Review of an antibody Fv designed against a DUF7709 domain-containing protein

A glutamine near the end of the target's last helix offered the antibody hydrogen bonds through both its side chain and its backbone. The target was a DUF7709 domain-containing protein from leotiomyceta, and the rest of the site combined a nonpolar patch, several acidic side chains and the C-terminal tail.

Target sequence: MASGPNTDLAALNSAVLGAKMPEITLPDGSKVQTGTVGALLINIRAYNEAYAAGDKGKTAKLEEAMAATLPLLDRVGMFDLFTPDEWIQGANEGRKTVGKLFKEFKAQQSS

Starting design: VH: QVQLVQSGAEVKKPGASVKVSCKAFGYNFLVYTIHWVRQAPGQGLEWVGWISPYSGKTNYAQKFQGRVTMTRDTSISTAYMELSRLRSDDTAVYYCARQLLLPKPLDIWGQGTMVTVSS VL: DIQMTQSPSSVSASVGDRVTIACRASESIDDRLNWYQQRPGKAPQLLIYAASDLHSGVPSRFSGSGSGTDFTLTINSLQPEDFATYYCQQSYSSSWTFGGGTKLEIK

Backbone model:
Amino acid sequence: MASGPNTDLAALNSAVLGAKMPEITLPDGSKVQTGTVGALLINIRAYNEAYAAGDKGKTAKLEEAMAATLPLLDRVGMFDLFTPDEWIQGANEGRKTVGKLFKEFKAQQSS
Amino acid sequence: QVQLVQSGAEVKKPGASVKVSCKAFGYNFLVYTIHWVRQAPGQGLEWVGWISPYSGKTNYAQKFQGRVTMTRDTSISTAYMELSRLRSDDTAVYYCARQLLLPKPLDIWGQGTMVTVSS
Amino acid sequence: DIQMTQSPSSVSASVGDRVTIACRASESIDDRLNWYQQRPGKAPQLLIYAASDLHSGVPSRFSGSGSGTDFTLTINSLQPEDFATYYCQQSYSSSWTFGGGTKLEIK
């Protein structure tokens, strides 16, 4: 196996945060890559700058980075605390993008 | 280097089944939907369906309902398409391609797998 | 299913020419129209999505326009590498469909 979901997040988080972040194991045996929310928030701010500049290459890359967090955010219940619609309805383009990505992610998950 | 690498060419007899693999490299396999598209010799592109690697949920074109099964193994970042009860008009190159999430397009395609159905 | 009709089915042109390819949907698909290029013996490659947005790395001589049912792909100043088959594809409905393709050949 060349890479797994948590391995991909570890590399992405390290690149964004400038520091290696540990993986933790929850009581149910599942694994969580720490630093993911922090990296997401940094990427949202970078997205806003790229969007304002019209840099579609950079917004596309940031969408990939933000989307890579969606399985973890779903597992830990991030959007039970903040609804996707709250993020979509706002004026922050990066948050709107994450909210839209998460709604679509969930739609593909449920039958 | 983001890429999708497919299994090699297959020759099958009518009535058999074929299972094509599509292994993902260089990106988060779980967040990209995998689509399958086929192309008969000298013909256009035909959408077969998609699978979500995260949930395993599938959506098949009506034409293939009942004959196609799409699966994946997340531990090796690989998607599969199995087509059963093959007939000669199933002869085609079968492509996998990824989609970030709707409404995004198919931005990376596999190299294709030739499936030949002949007696 | 939403039917996608491309025209012309083939076109002959010279390097430097401008070519326009049409794609018509049987019902409105808003801007959910994508264009792919397929060179002989190769997999398709994305050119344009959302009717008019160029995919990363695609030369600016390619452009797309339209919404609803009528869409066009325009190639300005054809280059030798542009001789290929072009497909439109709708991603509006849950059942995706491709146009029949337009083969662009060198004169």
């Amino acid at each position: 196996m060349a890479s797994g979901p948590n391995t991909d997040l570890a590399a992405l988080n390290s690149a964004v945060l400038g520091a290696k972040m540990p993986e933790i194991t929850l009581p149910d045996g599942s694994k969580v890559q720490t630093g993911t929310v922090g990296a997401l928030l940094i990427n949202i701010r970078a997205y806003n700058e790229a969007y304002a500049a019209g840099d579609k290459g950079k917004t596309a890359k940031l969408e990939e980075a933000m989307a890579a967090t969606l399985p973890l955010l779903d597992r830990v219940g991030m959007f039970d605390l903040f609804t996707p619609d709250e993020w979509i309805q706002g004026a922050n383009e990066g948050r709107k993008t994450v909210g839209k990505l998460f709604k679509e992610f969930k739609a593909q998950q449920s039958s | 280097q983001v890429q999708l690498v497919q299994s090699g060419a297959e020759v099958k007899k009518p009535g058999a089944s074929v299972k094509v693999s599509c292994k993902a490299f260089g990106y988060n396999f779980l967040v990209y939907t995998i689509h399958w598209v086929r192309q008969a010799p000298g013909q256009g592109l035909e959408w077969v369906g998609w699978i979500s690697p995260y949930s395993g949920k599938t959506n098949y074109a009506q034409k293939f309902q009942g004959r196609v099964t799409m699966t994946r193994d997340t531990s090796i970042s690989t998607a599969y398409m199995e087509l059963s009860r093959l007939r000669s008009d199933d002869t085609a190159v079968y492509y996998c391609a990824r989609q970030l999430l709707l409404p995004k397009p198919l931005d990376i395609w596999g190299q294709g797998t030739m499936v030949t159905v002949s007696s | 299913d939403i039917q996608m009709t491309q025209s012309p089915s083939s076109v002959s042109a010279s390097v430097g020419d401008r070519v326009t390819i049409a794609c018509r949907a049987s019902e409105s698909i808003d801007d959910r129209l994508n264009w792919y290029q397929q060179r002989p013996g190769k997999a398709p490659q994305l050119l344009i999505y959302a009717a008019s947005d160029l995919h990363s790395g695609v030369p600016s001589r390619f452009s797309g326009s339209g919404s609803g049912t009528d869409f066009t792909l325009t190639i300005n100043s054809l280059q030798p590498e542009d001789f290929a088959t072009y497909y439109c594809q709708q991603s509006y409905s849950s059942s995706w469909t491709f146009g029949g393709g337009t083969k662009l050949e060198i004169k």

All structures were computed, and each effect on binding was judged from a predicted interface, with nothing measured. Numbering ran sequentially along each chain, without an antibody numbering scheme. Every trial was compared with the parent, meaning the best design up to that point.

Trial 1 made the change VH T33S in CDR-H1, where the threonine hydrogen bonded to target Q108. With serine present, the binder's predicted hold stayed about the same, and the parent was kept. Serine made the same bond, suggesting that the threonine's methyl group added little.

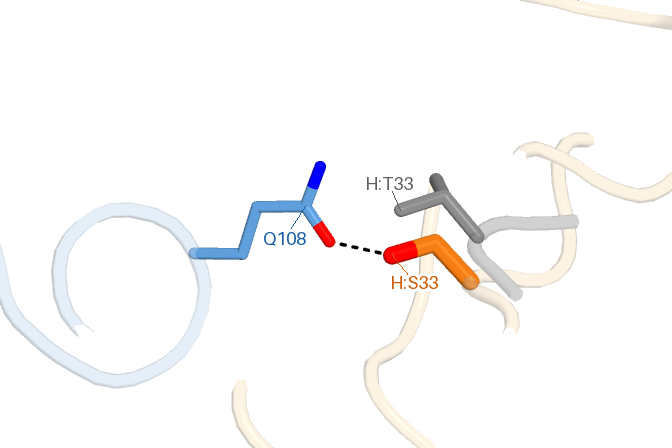
VH T33S beside target Q108, with the old side chain in gray, the new one in orange and the target in blue. Dashes in these pictures mark polar contacts in a single prediction; a bond that most other predictions lack is treated as absent in the text.

Trial 2 tested VH Y54G in CDR-H2. The tyrosine lay against target P71, F105 and Q109 and hydrogen bonded to D74. Putting glycine there was expected to weaken binding. The variant could not be placed reliably on the target, plausibly because glycine supplied neither a ring to cover the nonpolar patch nor a hydroxyl for the aspartate.

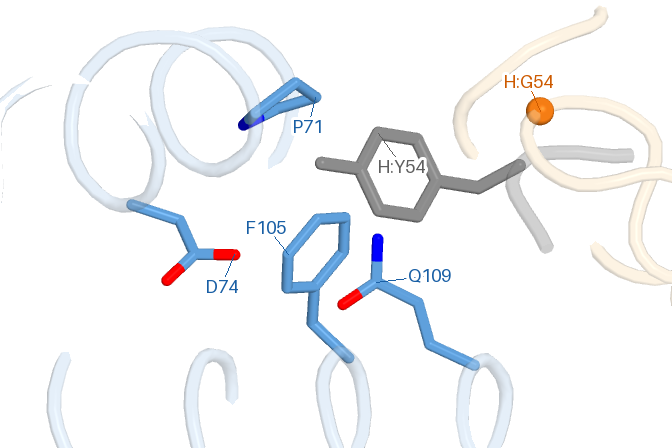
VH Y54G with target P71, D74, F105 and Q109.

Trial 3 combined VH L30F, T33S and Y54I. The leucine had rested on target P5 and P71, the threonine had bonded to Q108, and the tyrosine had covered P71 and F105. Together the changes hurt predicted binding, and no dependable model of the complex emerged. Since VH T33S alone had been neutral, suspicion fell on the other two.

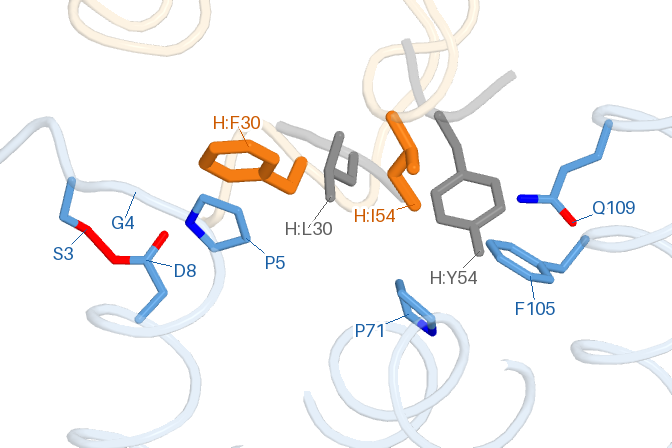
VH Y54I and L30F near target P5, P71, F105 and Q109.

Trial 4 brought together VH N28T, Y54R and R98H. In the parent, the asparagine bonded to the backbone of target A68, the tyrosine bonded to D74, and the CDR-H3 arginine formed a salt bridge with E64. The computed effect was to reduce binding. The variant's position was uncertain, and with several interactions disturbed at once, no single change could be blamed.

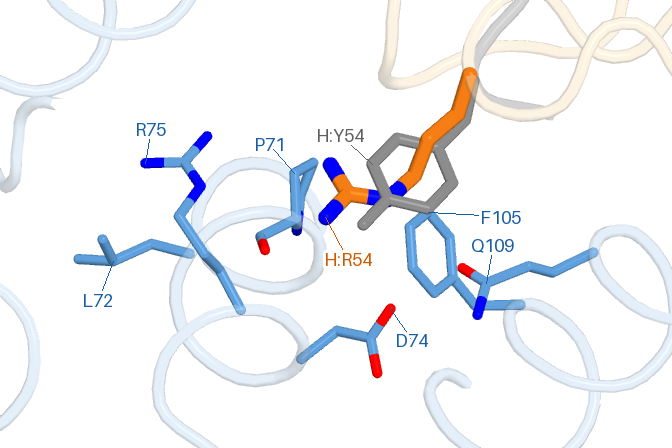
VH Y54R, laid onto the parent's pose, near target P71, D74, R75 and F105.

Trial 5 tried VH Y27F, Y32K and Y54R. These tyrosines had respectively grazed target D8, leaned on E64 and covered the patch around P71. Judged against the parent, the set diminished predicted binding and gave no trustworthy pose. Losing the ring of VH Y54 again was a plausible cause, though it was not isolated here.

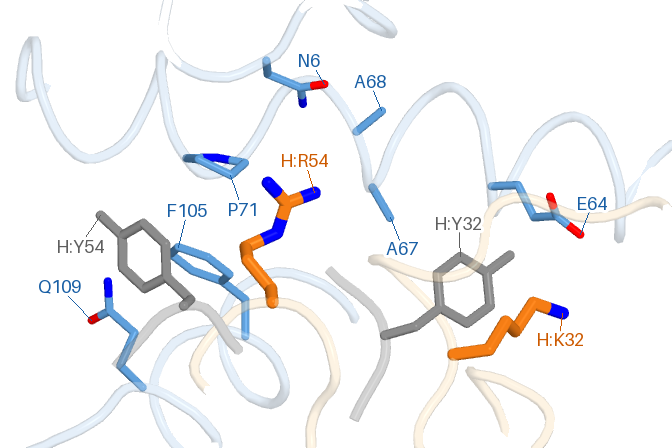
VH Y54R and Y32K with target E64, A67, P71 and F105.

Trial 6 introduced VH S55P in CDR-H2, where the serine bonded to the backbone of target Q108 and touched Q109. For this variant, modelled binding deteriorated, and the complex was poorly defined. Proline lacks both a hydroxyl and a backbone NH, and its rigid ring may also have distorted the loop.

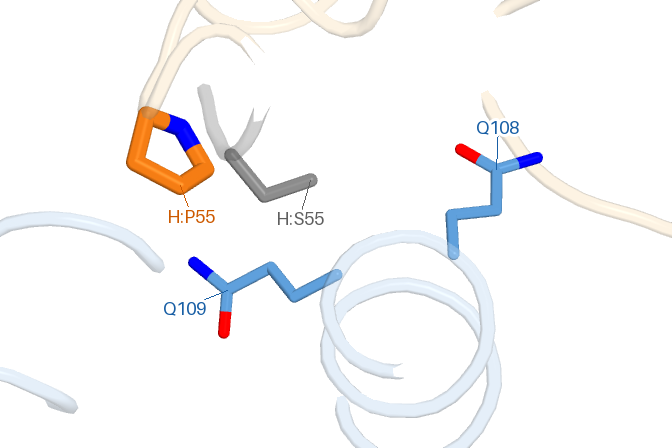
VH S55P beside target Q108 and Q109.

Trial 7 joined VH Y27R, S52D and S55N. The first two positions had only brushed target D8 and Q108 respectively, while the third bonded to the Q108 backbone. With these changes present, the binder's hold was predicted to loosen. No reliable geometry was available to explain why, although replacing both small serines may have crowded the helix end.

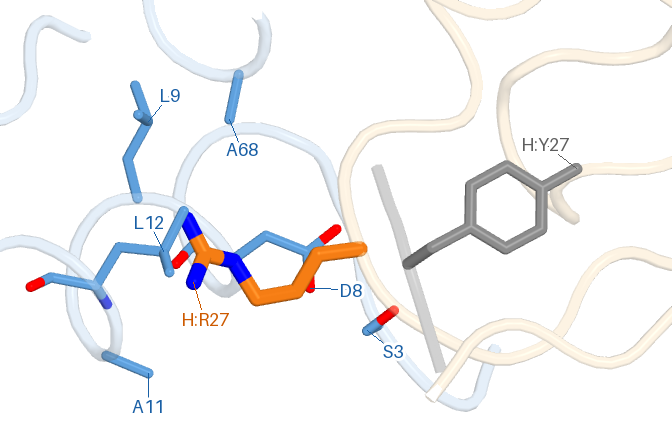
VH Y27R, laid onto the parent's pose, near target D8, L12 and A68.

Trial 8 made the change VH K57R in CDR-H2. The lysine lay along target Q108, S110 and S111 and bonded to the S110 backbone. Arginine was expected to make binding tighter, and this variant became the parent. It bonded to the backbones of target A107 and S110, while VH S52 and S55 gained bonds to target Q109. The broad guanidinium group probably suited the carbonyls exposed where the helix ended.

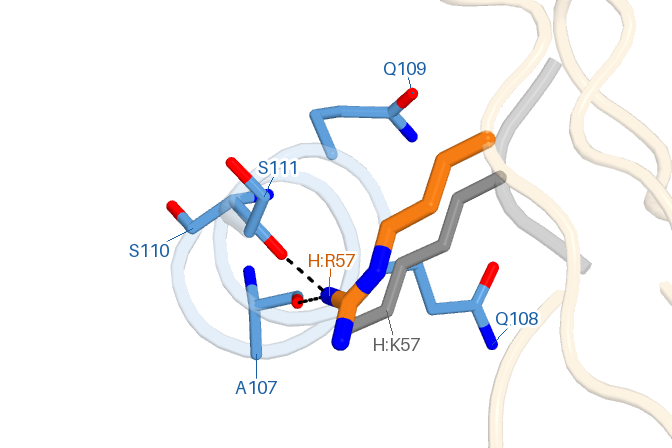
VH K57R with target residues A107 through S111.

Trial 9 turned to VH L100Y in CDR-H3, where the leucine sat against target E64 and A67. The change helped predicted binding greatly and was carried forward. The tyrosine touched and hydrogen bonded to target E63. VH K104 gave up its salt bridge with that glutamate and met target E104, and VH N28 settled against target P5 and A68. These scattered shifts did not clearly explain so large a gain.

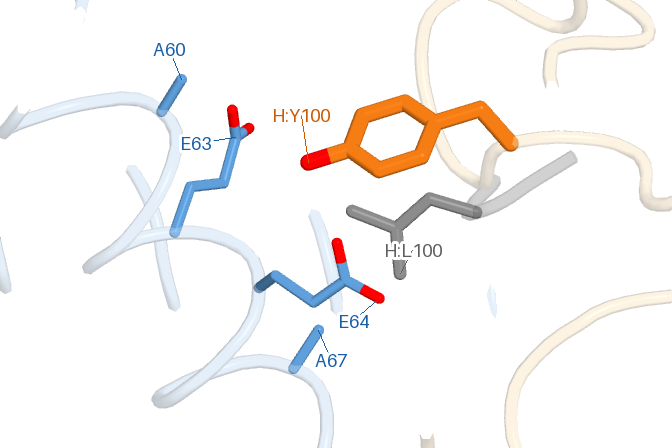
VH L100Y with target A60, E63, E64 and A67.

Trial 10 combined VH Y32N, S55G and Y100W. The old residues had respectively skimmed target E64 and A67, bonded to Q109 and bonded to E63. Relative to the parent, the computed effect was a sharp reduction in binding. Both hydrogen bonds disappeared: the tryptophan lay on target E64 and the glycine scarcely reached Q109, while the asparagine only grazed Q108. VH L102 and K104 also left target E104, so the damage may have been spread across several loops.

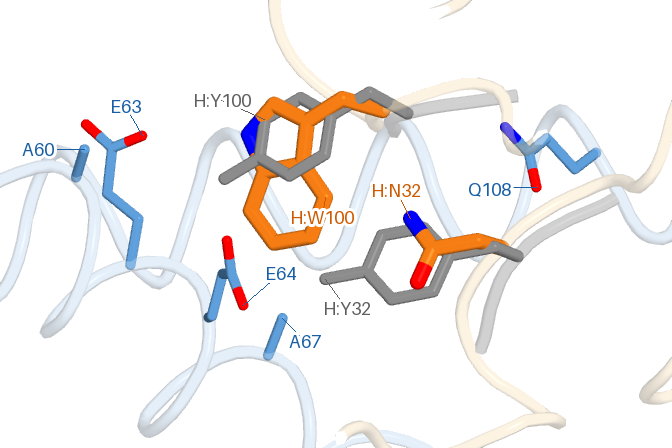
VH Y100W and Y32N with target E63, E64, A67 and Q108.

Trial 11 tested VH Y100H alone, replacing the tyrosine bonded to target E63. Compared with the parent, it brought essentially no change in predicted binding and was not adopted. Histidine made only glancing contact with target E63 and E64, which suggested that the tyrosine's hydrogen bond was dispensable.

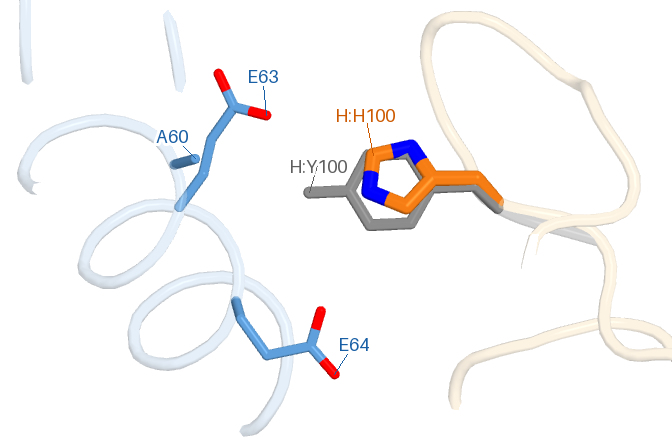
VH Y100H with target A60, E63 and E64.

Trial 12 grouped VH T33A, VH Q99R and VL W96Y. The threonine bonded to target Q108, the CDR-H3 glutamine just reached that residue, and the CDR-L3 tryptophan had no lasting target contact. For this variant, modelled binding improved, and all three changes entered the parent. The alanine rested on target Q108, which now hydrogen bonded to VH R99, VH S52 and the backbone of VH V31. VL Y96 still made no consistent contact. A better enclosure of the target glutamine was the likely reason, though no change could be credited alone.

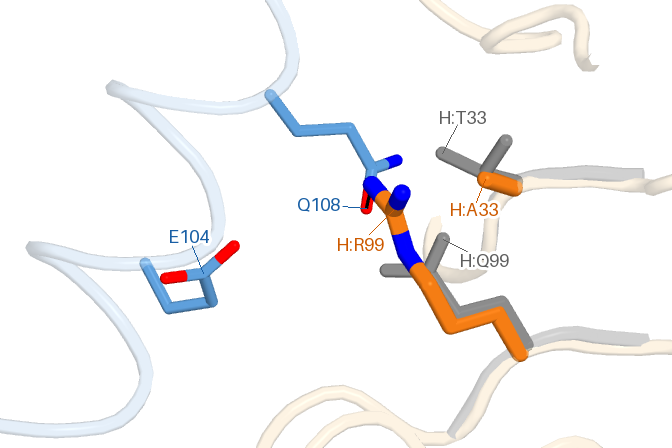
VH T33A and Q99R with target E104 and Q108.

Trial 13 introduced VH S52K, where the serine now bonded to target Q108 and Q109. With lysine present, the predicted hold loosened greatly. The lysine reached target S111 and the Q108 backbone, but VH V31 and A33 lost their contacts with target Q108. The long side chain seemed to disrupt the close fit around the glutamine, and new bonds to the tail did not compensate.

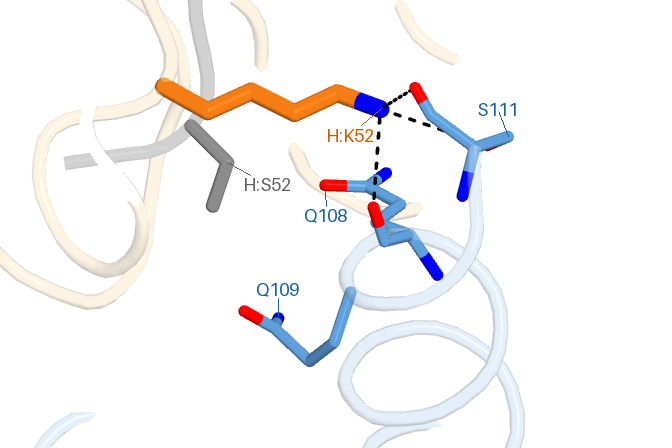
VH S52K with target Q108, Q109 and S111.

Trial 14 made the change VH Y100L, returning the original leucine in place of the tyrosine bonded to target E63. Binding was expected to be about the same, and the tyrosine stayed. The leucine had no persistent target contact, while the backbone of VH A33 gained a bond to target Q108. Perhaps the changes from trial 12 had made this position less important than it was in trial 9.

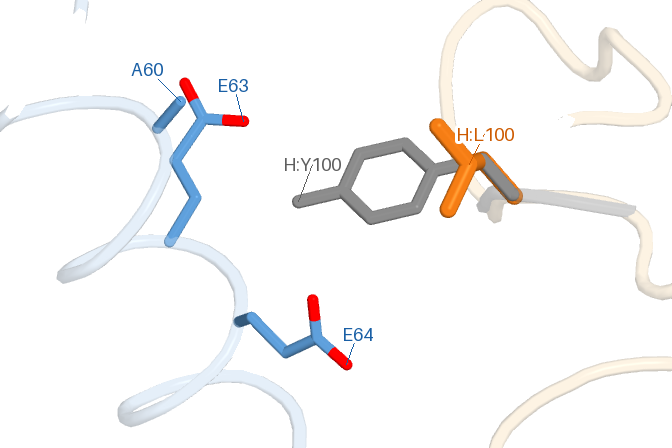
VH Y100L with target A60, E63 and E64.

Trial 15 concerned VH Y27N in CDR-H1, where the tyrosine lightly touched target D8 and E64. It made little difference to predicted binding, and the parent stood. The asparagine brushed target E64, and VH N28 and V31 lost interactions with target A68, suggesting some tolerance at this edge of the site.

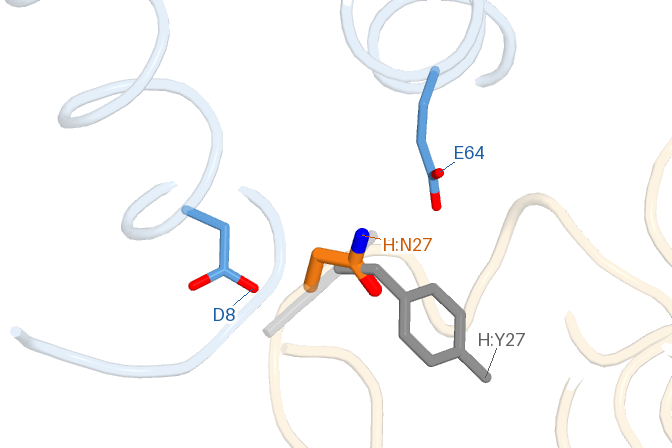
VH Y27N with target D8 and E64.

Trial 16 tried VH L101W in CDR-H3, where the leucine nestled against the target's own L101, E104 and F105. The computed effect was to reduce binding severely. Tryptophan kept those neighbours and added target A67 and L70, but VH L102 came away from target K100 and L101, and VH S52 lost its bond to target Q108. The larger ring probably displaced its surroundings.

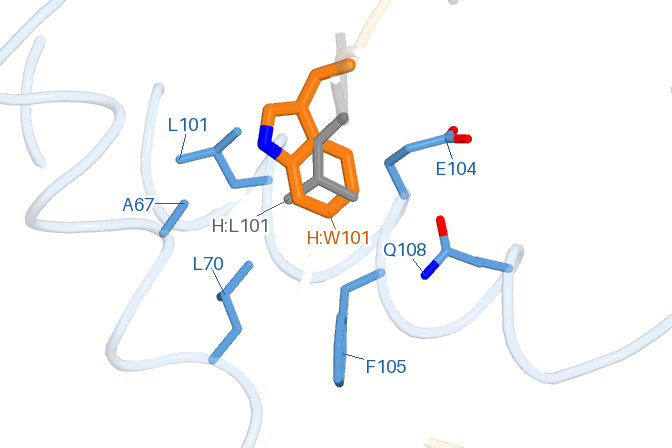
VH L101W among target A67, L70, L101, E104, F105 and Q108.

Trial 17 combined VH Y32H, Y54G and R99N. The first tyrosine had skimmed target E64, A67 and Q108, the second had covered P71, D74, F105 and Q109, and the arginine had bonded to Q108. Judged against the parent, predicted binding was greatly diminished, and no credible placement was found. VH Y54G had been unfavorable alone and probably contributed.

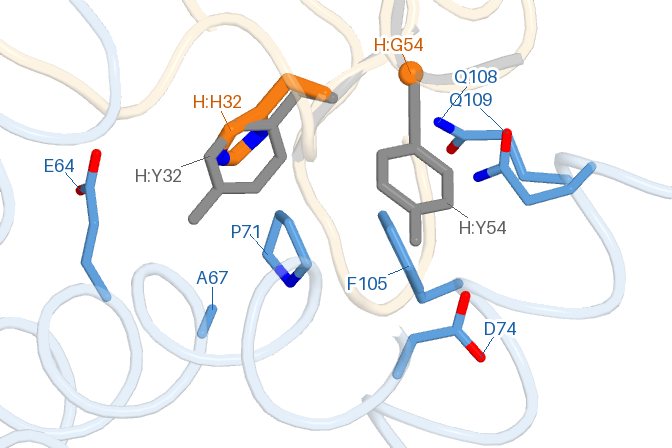
VH Y54G and Y32H, laid onto the parent's pose, near target E64, P71, D74 and F105.

The best design overall came from trial 12 and carried VH T33A, K57R, Q99R and L100Y with VL W96Y. It was predicted to bind far better than the starting design, and its interface was modelled with confidence.

Final design: VH: QVQLVQSGAEVKKPGASVKVSCKAFGYNFLVYAIHWVRQAPGQGLEWVGWISPYSGRTNYAQKFQGRVTMTRDTSISTAYMELSRLRSDDTAVYYCARRYLLPKPLDIWGQGTMVTVSS VL: DIQMTQSPSSVSASVGDRVTIACRASESIDDRLNWYQQRPGKAPQLLIYAASDLHSGVPSRFSGSGSGTDFTLTINSLQPEDFATYYCQQSYSSSYTFGGGTKLEIK

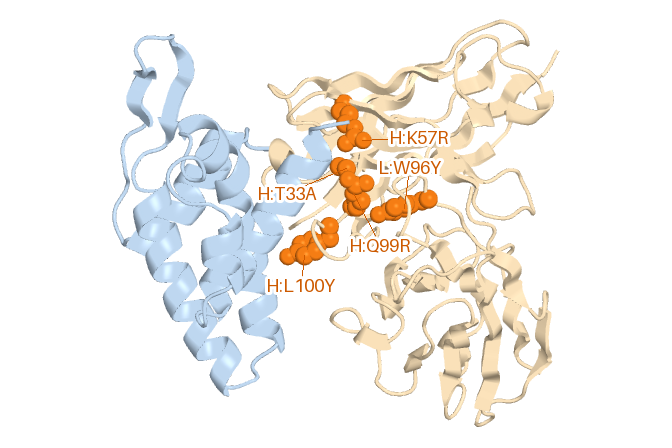
The final complex, with the target in pale blue, the binder in pale orange and the side chains that differ from the start as orange spheres.

The predictions favored a binder whose VH loops enclosed target Q108 and Q109, using small serines at VH 52 and 55 and an arginine at VH 57 to reach the backbone at the helix end. Alanine at VH 33 and arginine at VH 99 suited this arrangement, though they were tested only together and with VL W96Y. The nonpolar surface around target P71 and F105 was best served by tyrosine at VH 54, with its bond to target D74, and leucine at VH 101, supported by VH L30 and V31. On the acidic side, VH R98 paired with target E64. Tyrosine at VH 100 brought a large predicted gain on arrival, yet histidine and, in a later parent, leucine did about as well.

The predictions argued against removing the ring at VH 54, and against proline at VH 55, lysine at VH 52 or tryptophan at VH 101. They favored preserving the close fit around target Q108 and F105 over reaching additional residues with a bulkier side chain.